# Nanobody design against a Hyphomicrobiales nucleotidyltransferase domain-containing protein

Target sequence: MIVTVAERKSEEAARRSAAVAAVVAELRDHARRLGGRYILHGSAARGAMRYDSDVDLVLDFPSAAEGEAWRFAEKACHRHRLPCDILPLAMTEGRFRARLEAEGVVLS

Starting nanobody (the binder, numbered sequentially along the chain): DVQLQASGGGSVQAGGSLRLSCVASQNFFKGNIMGWYRQVPGSQRERVALIKNDGISFAGSVEGRFTISRDNAKNSIYLQMNNLKPEDSAVYYCRAVRDGRYWGQGTQVTVSS

The two are predicted to dock like this:
């Protein structure tokens, strides 16, 4: 049986969509434990994961907890074979920050 | 499109130092995010250091050993890596965020025990 390129891309997009749901659940639990929040944005936040989509996250945690929050998110994404792209909230500004505030999905 | 060129990698013994450089083909401002990530084969890229204005964020594993600096006149950032450990061996990538997200080609760092 031959699997086409289009079929492989579709299967990977579906896998990533399901994996995002699992990662989101883990991040919500961890954010509550640490007293901060992850903010999901990009294609994952829109429910529009493609075969090559990253999990885009912004971290909003007290500085003492930021390192642990960062490591946890990286490990969770890695376990689910999802590339991730992480920035702290304090390093966001301008139109990106405005879009994040308007369209970001808070995980807490 | 912005091109980022990383250089300065090499082989050193544990405890040694290296200085990485990254030159951008277009101007970045102090308010833009630039920084360094690293990747060991089979793993995802991980943050090493980010800089925006005078704000700096380090991975915990390198804090106190690495420093990051920016020279906007030369469109460059630098990573000074001191007291290197075998665990620091990786391909190091520079990254910039402006109107989009940009990655440079990697430079190999190998630390032998």
């Amino acid at each position: 049986m031959i699997v086409t390129v289009a079929e492989r891309k579709s299967e990977e997009a579906a896998r990533r969509s399901a994996a995002v749901a699992a990662v989101v659940a883990e991040l919500r639990d961890h954010a509550r434990r640490l007293g901060g929040r992850y903010i999901l944005h990009g294609s994952a936040a829109r429910g529009a994961m493609r075969y090559d989509s990253d999990v885009d996250l912004v971290l909003d945690f007290p500085s003492a907890a930021e390192g642990e929050a960062w490591r946890f998110a990286e490990k969770a994404c890695h376990r689910h074979r999802l590339p991730c792209d992480i920035l702290p909230l304090a390093m966001t500004e301008g139109r990106f920050r405005a879009r994040l505030e308007a369209e970001g999905v808070v995980l807490s | 499109d912005v091109q980022l060129q990383a250089s300065g990698g090499g082989s050193v013994q544990a405890g040694g130092s290296l200085r990485l450089s990254c030159v951008a083909s277009q101007n970045f401002f102090k308010g833009n995010i630039m920084g360094w990530y690293r990747q060991v084969p089979g793993s995802q890229r991980e943050r090493v250091a980010l800089i925006k204005n005078d704000g700096i964020s380090f991975a915990g594993s390198v804090e106190g050993r690495f420093t990051i600096s920016r020279d906007n006149a030369k469109n460059s950032i630098y990573l000074q890596m001191n007291n290197l450990k075998p665990e620091d061996s990786a391909v190091y990538y520079c990254r910039a965020v402006r109107d989009g997200r940009y990655w440079g080609q990697g430079t190999q760092v190998t630390v032998s025990s």

All structures and binding effects described here were predicted by computation, and none was measured.

## Round 1: G55L

Binder G55, in CDR2, only grazed target M91. Replacing it with leucine did essentially nothing to predicted binding, so the starting design remained the parent (the best design so far). L55 packed against M91, but binder R101 stopped packing on target D85, which may have offset any gain.

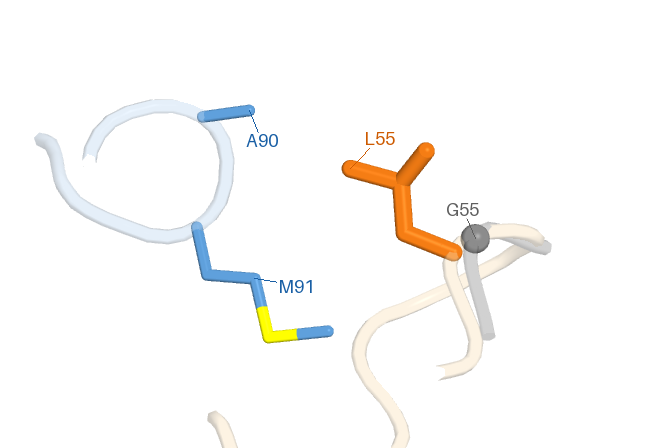
G55L near target A90 and M91, with the old side chain in gray, the new one in orange and target residues in blue. In every panel, a dashed line is a polar contact in that particular model; only those that persist from model to model count as bonds in the text.

## Round 2: K52S

Binder K52, in CDR2, lay against target M91 and E93 and formed a salt bridge with E93. The K52S variant was predicted to gain affinity and became the parent.

S52 still packed on M91 and hydrogen-bonded to its backbone. Binder I33 and N53 picked up contacts with target T92 and E93, respectively, although binder D54 came near the like-charged E93 and binder Q44 left target H78. The shorter side chain probably let CDR2 settle closer, a fit worth more than the salt bridge.

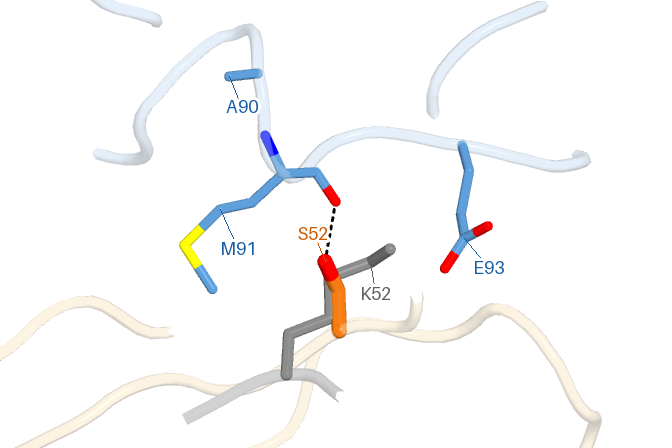
K52S with target A90, M91 and E93.

## Round 3: L50D

Binder L50, in CDR2, rested on target M91. The computed verdict on L50D was strongly destabilizing for binding, and it was dropped. The variant could not be placed reliably on the target. Burying a carboxylate against methionine would cost hydration with no compensating charge, a likely cause.

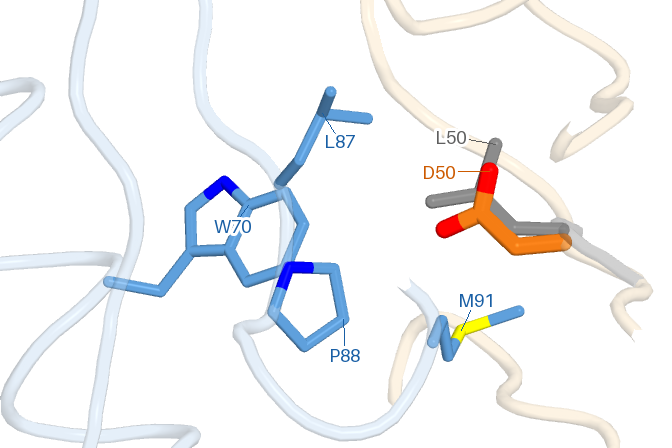
L50D laid onto the parent's pose, with target W70, L87, P88 and M91.

## Round 4: D99N

Binder D99, in CDR3, packed against target R99 and made a backbone hydrogen bond to it. Next to the parent, D99N was predicted to bind worse and was not kept. N99 only brushed target R95, and binder R98 lost its main-chain hydrogen bond with target F96. The negative charge probably helped hold CDR3 against this arginine-bearing helix.

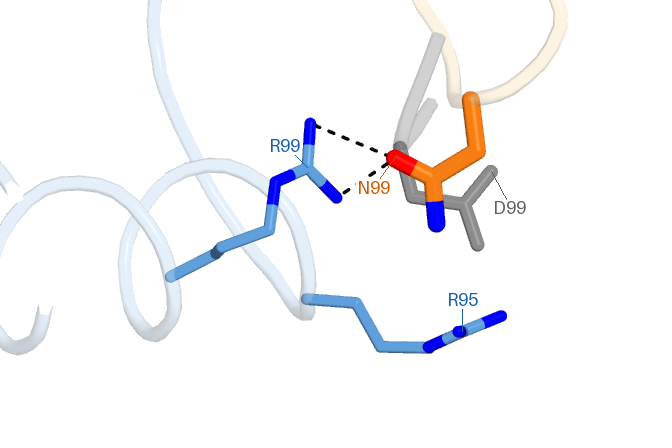
D99N with target R95 and R99.

## Round 5: G31N

Binder G31, in CDR1, made marginal contact with target E93. G31N disfavored binding in the model, so the parent stood. N31 found no lasting contact, and the hydrogen bonds from binder S52, R98 and D99 to target M91, F96 and R99 disappeared. Such scattered losses suggest a shift in the loops, perhaps because glycine allowed a backbone shape that larger residues resist.

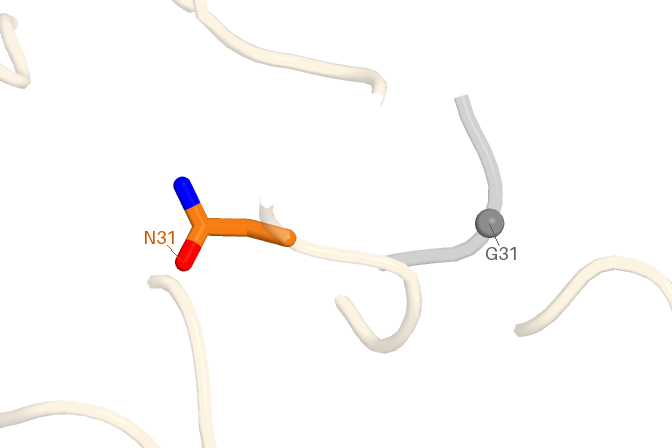
G31N, with the old binder laid onto the new pose and no target residue close enough to draw.

## Round 6: K30A+R101K

Binder K30, in CDR1, had no persistent target contact. Binder R101, in CDR3, formed salt bridges with target D54, D56 and D85 and packed on D54 and D85. Together the replacements improved predicted binding, and both were carried forward.

A30 also stayed off the target, while K101 kept the salt bridges and the packing on D85. Binder S52 lost its hydrogen bond to target M91, and binder N53 its packing on E93. Lysine preserved the charge suited to this acidic patch, but the contacts did not explain the gain, and neither replacement was tested alone.

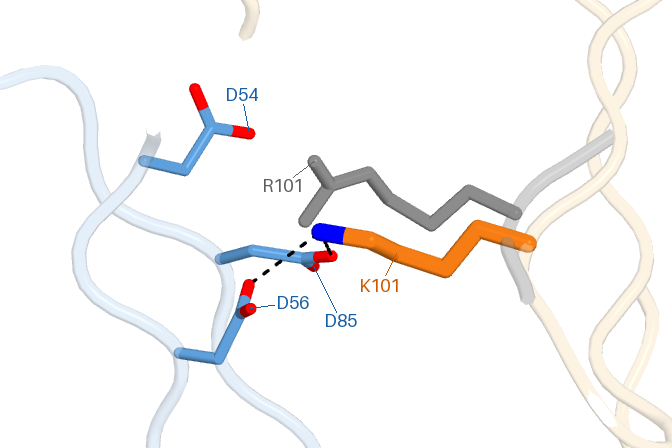
R101K with target D54, D56 and D85.

## Round 7: I33P

Binder I33, in CDR1, packed against target L87, M91 and T92. The I33P variant was predicted to lose much of the parent's affinity and was discarded. No dependable model of the complex emerged. Proline has less reach than isoleucine and lacks a backbone NH, so it may have both underfilled the site and distorted the binder.

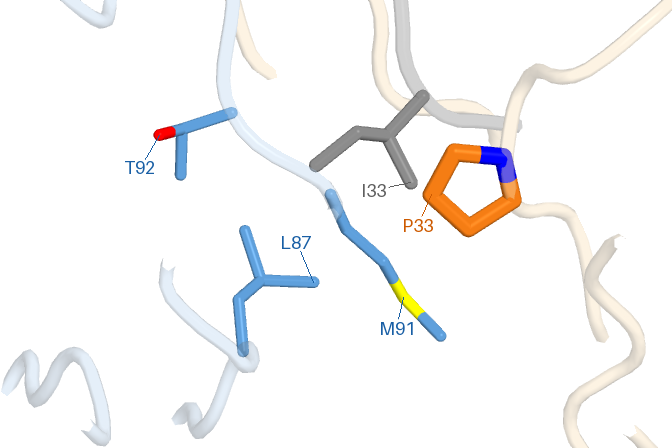
I33P with target L87, M91 and T92.

## Round 8: G31I+S52K

Binder G31 lay at the edge of target E93, and binder S52 packed on M91. The pair was computed to be strongly destabilizing for binding and was not adopted. The binding pose became uncertain. Both replacements added bulk where small residues had fared better, so crowding was plausible, but this round could not separate their effects.

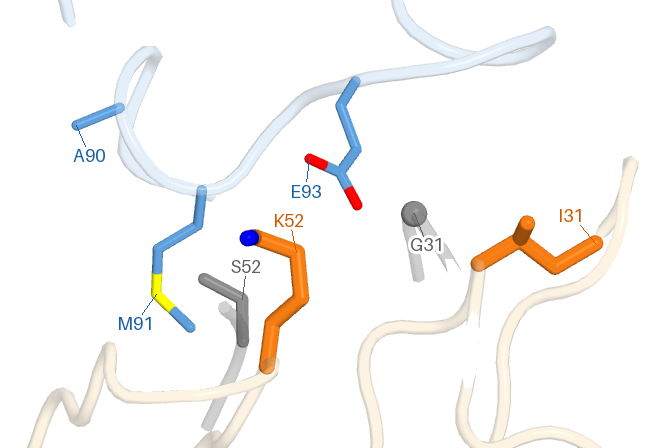
G31I+S52K with target A90, M91 and E93.

## Round 9: I33W

Binder I33 sat against target L87, M91 and T92. With tryptophan there, the binder was predicted to bind far worse than the parent, which was retained. The variant had no well-defined pose. The indole ring was probably too large; taken with proline, this suggested that the site required a particular shape as well as nonpolar character.

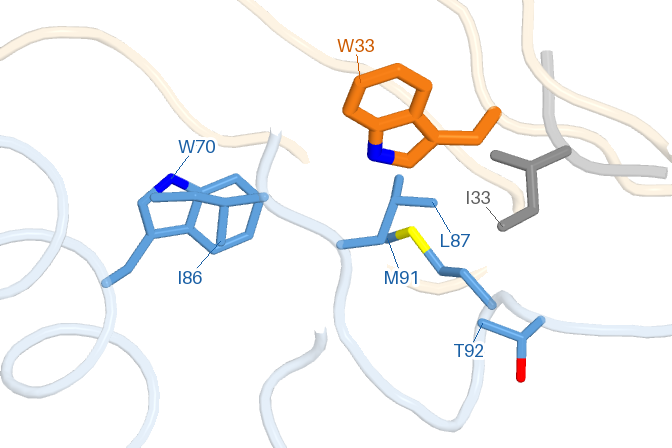
I33W with target W70, I86, L87, M91 and T92.

## Round 10: S52P

Binder S52 was in contact with target M91. S52P strongly disfavored predicted binding and was set aside. The model gave no trustworthy placement. Although small, proline has no hydroxyl and restricts the backbone, which may have spoiled the close fit of CDR2.

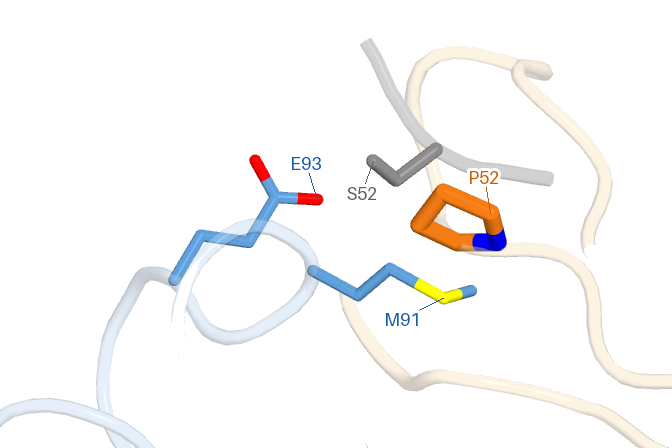
S52P with target M91 and E93.

## Round 11: S52K

This replacement put the original lysine back in place of binder S52, which packed on target M91. It sharply reduced predicted binding, and serine stayed.

K52 packed on M91 and E93 and restored the salt bridge with E93. Binder K101 lost its salt bridge with target D54, and binder R98 moved away from the like-charged target R95. As in round 2, the long side chain seemed to cost more in fit than its charge returned. S52K alone was thus enough for a large predicted loss, whatever G31I had added in round 8.

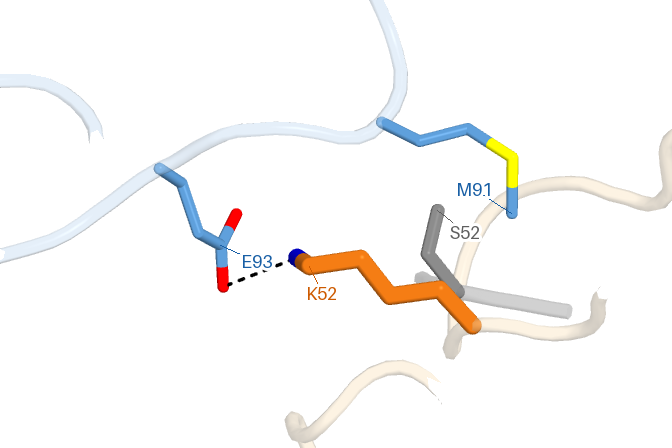
S52K with target M91 and E93.

## Round 12: I33L+L50N

Binder I33 touched target L87, M91 and T92, and binder L50 also touched M91. The double variant was predicted to lose a great deal of affinity and was abandoned. Its position on the target was unresolved. A polar residue at 50 may have been unwelcome, as aspartate had been, but the altered branching at 33 could also have contributed.

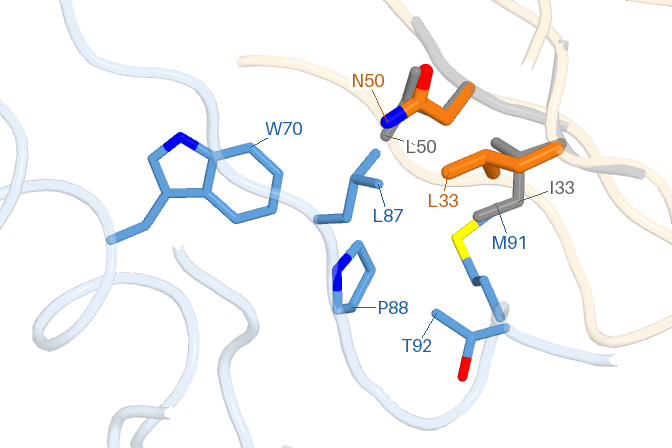
I33L+L50N laid onto the parent's pose, with target W70, L87, P88, M91 and T92.

## Round 13: S57N

Binder S57, in CDR2, lightly touched target W70 and M91. The computed verdict on S57N was stabilizing for binding, and it became the parent. N57 hydrogen-bonded to target E66 and packed on M91. Asparagine apparently had the length to reach a polar partner while still lying against the methionine.

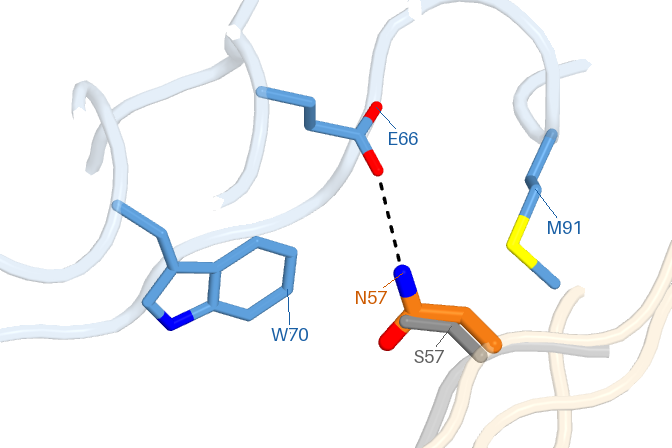
S57N with target E66, W70 and M91.

## Round 14: F29I+R98N

Binder F29, in CDR1, had no regular target contact. Binder R98, in CDR3, sat near the like-charged target R95 and shared a main-chain hydrogen bond with target F96. The variant was predicted to bind worse than the parent and was not kept.

Neither new residue held a contact, and binder D99 lost its hydrogen bond to target R99. Any relief of repulsion may have been outweighed by a loosened CDR3, though an indirect effect of F29I could not be excluded.

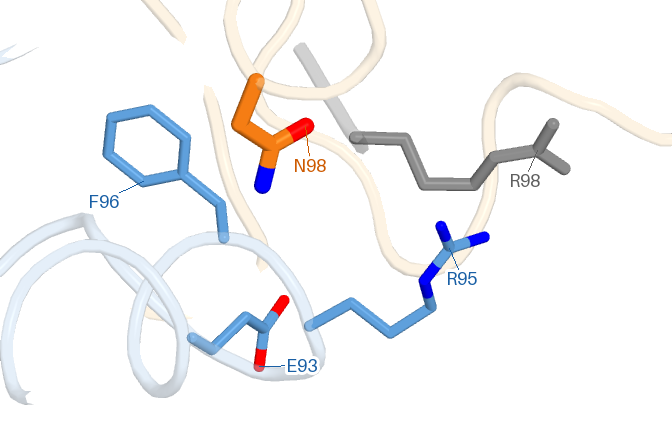
R98N with target E93, R95 and F96.

## Round 15: N57V

Binder N57 hydrogen-bonded to target E66 and lay against M91. N57V strongly disfavored binding in the model, so asparagine was retained. V57 packed on target W70 and M91, and binder D99 gained packing on target R95, but the bond to E66 was gone. Since serine had also lacked it, that bond was probably the main advantage of asparagine.

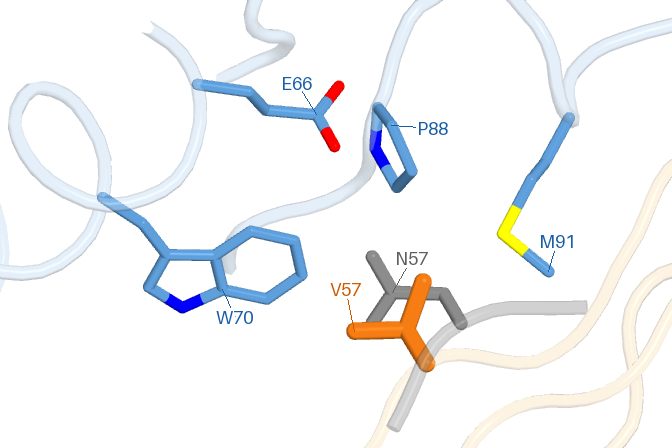
N57V with target E66, W70, P88 and M91.

## Round 16: I33Y+I51F+D54E

Binder I33 packed on target L87, M91 and T92. In CDR2, binder I51 skimmed M91 and binder D54 sat near the like-charged target E93. The combination greatly reduced predicted binding and was dropped. No convincing pose was found. Tyrosine may have crowded the site as tryptophan seemed to, but no replacement was isolated.

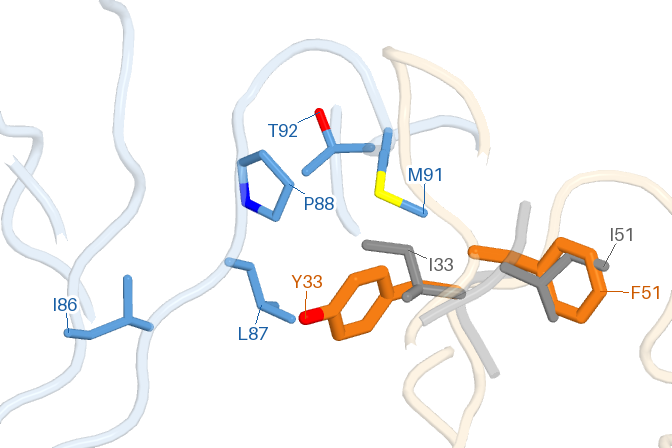
I33Y+I51F from this variant, laid onto the parent's pose, with target I86, L87, P88, M91 and T92.

## Round 17: F28I+G55L+I56T

Binder F28, in CDR1, had no sustained target contact, while binder G55 and I56, in CDR2, only just reached target M91. The variant was predicted to gain affinity, and all three replacements entered the parent.

L55 packed on M91, T56 still only grazed it, and I28 stayed clear of the target. Binder L50 gained packing on target P88, and binder D54 moved away from target E93. Better packing and less repulsion may explain the gain. G55L alone had been neutral on the starting design, so its companions or the changed background probably mattered.

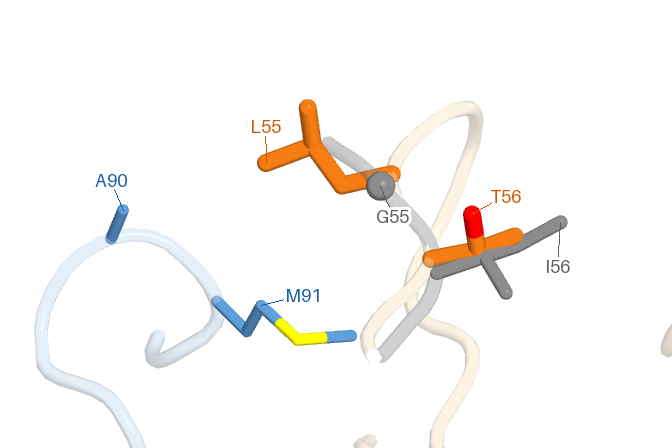
G55L+I56T with target A90 and M91.

## Round 18: G31R+L50F+S52T

Binder G31 bordered target E93, and binder L50 packed on P88 and M91. Binder S52 packed on M91 and hydrogen-bonded to its backbone and to E93. The set was computed to be strongly destabilizing for binding, and the parent stood. The complex could not be modelled with confidence. Each replacement added bulk, so crowding was plausible, but none could be singled out.

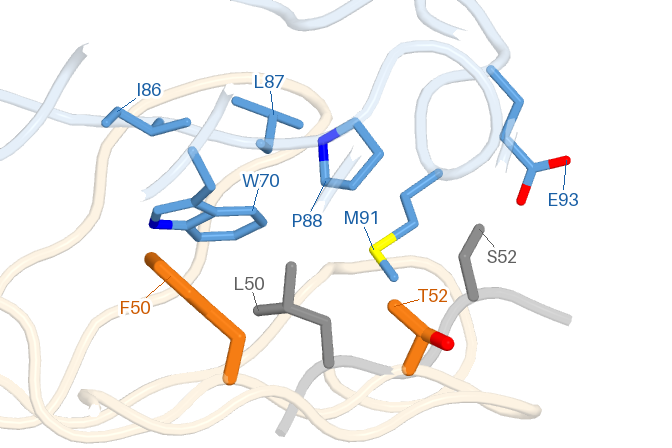
L50F+S52T with target W70, I86, L87, P88, M91 and E93.

## The best design and what the target wants

The best design was the round 17 variant, which differed from the start by F28I+K30A+K52S+G55L+I56T+S57N+R101K. It was predicted to bind far better than the start, with a confidently modelled interface.

Final sequence: DVQLQASGGGSVQAGGSLRLSCVASQNIFAGNIMGWYRQVPGSQRERVALISNDLTNFAGSVEGRFTISRDNAKNSIYLQMNNLKPEDSAVYYCRAVRDGKYWGQGTQVTVSS

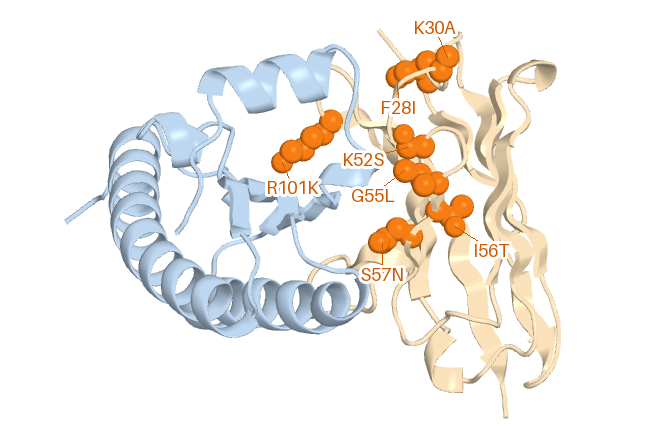
The final complex, with the target in pale blue, the binder in pale orange and side chains that differ from the start as orange spheres.

The predictions favored medium-sized aliphatic side chains around target L87, P88 and M91, supplied by binder I33 and L50 and joined by L55 and V97. Beside these, they favored compact hydrogen-bonding residues: binder S52 for the target M91 backbone and E93, and binder N57 for target E66. Binder N53 also bonded to E93.

In CDR3, the favored design matched the target's charges. Binder K101 met target D54, D56 and D85, and binder R95 also paired with D85. Binder D99 formed a salt bridge with target R95 and a backbone hydrogen bond to target R99. The framework contacts, binder Q44 with the target L82 backbone and binder R47 with target W70, were never tested by replacement.

The predictions argued against proline or tryptophan at binder position 33, aspartate at 50, lysine or proline at 52, valine at 57 and loss of the charge at 99. Every variant that replaced binder G31 also fared worse. Overall, they favored a close fit around target M91 with specific polar partners nearby, and an added salt bridge or hydrophobic contact did not by itself ensure better predicted binding.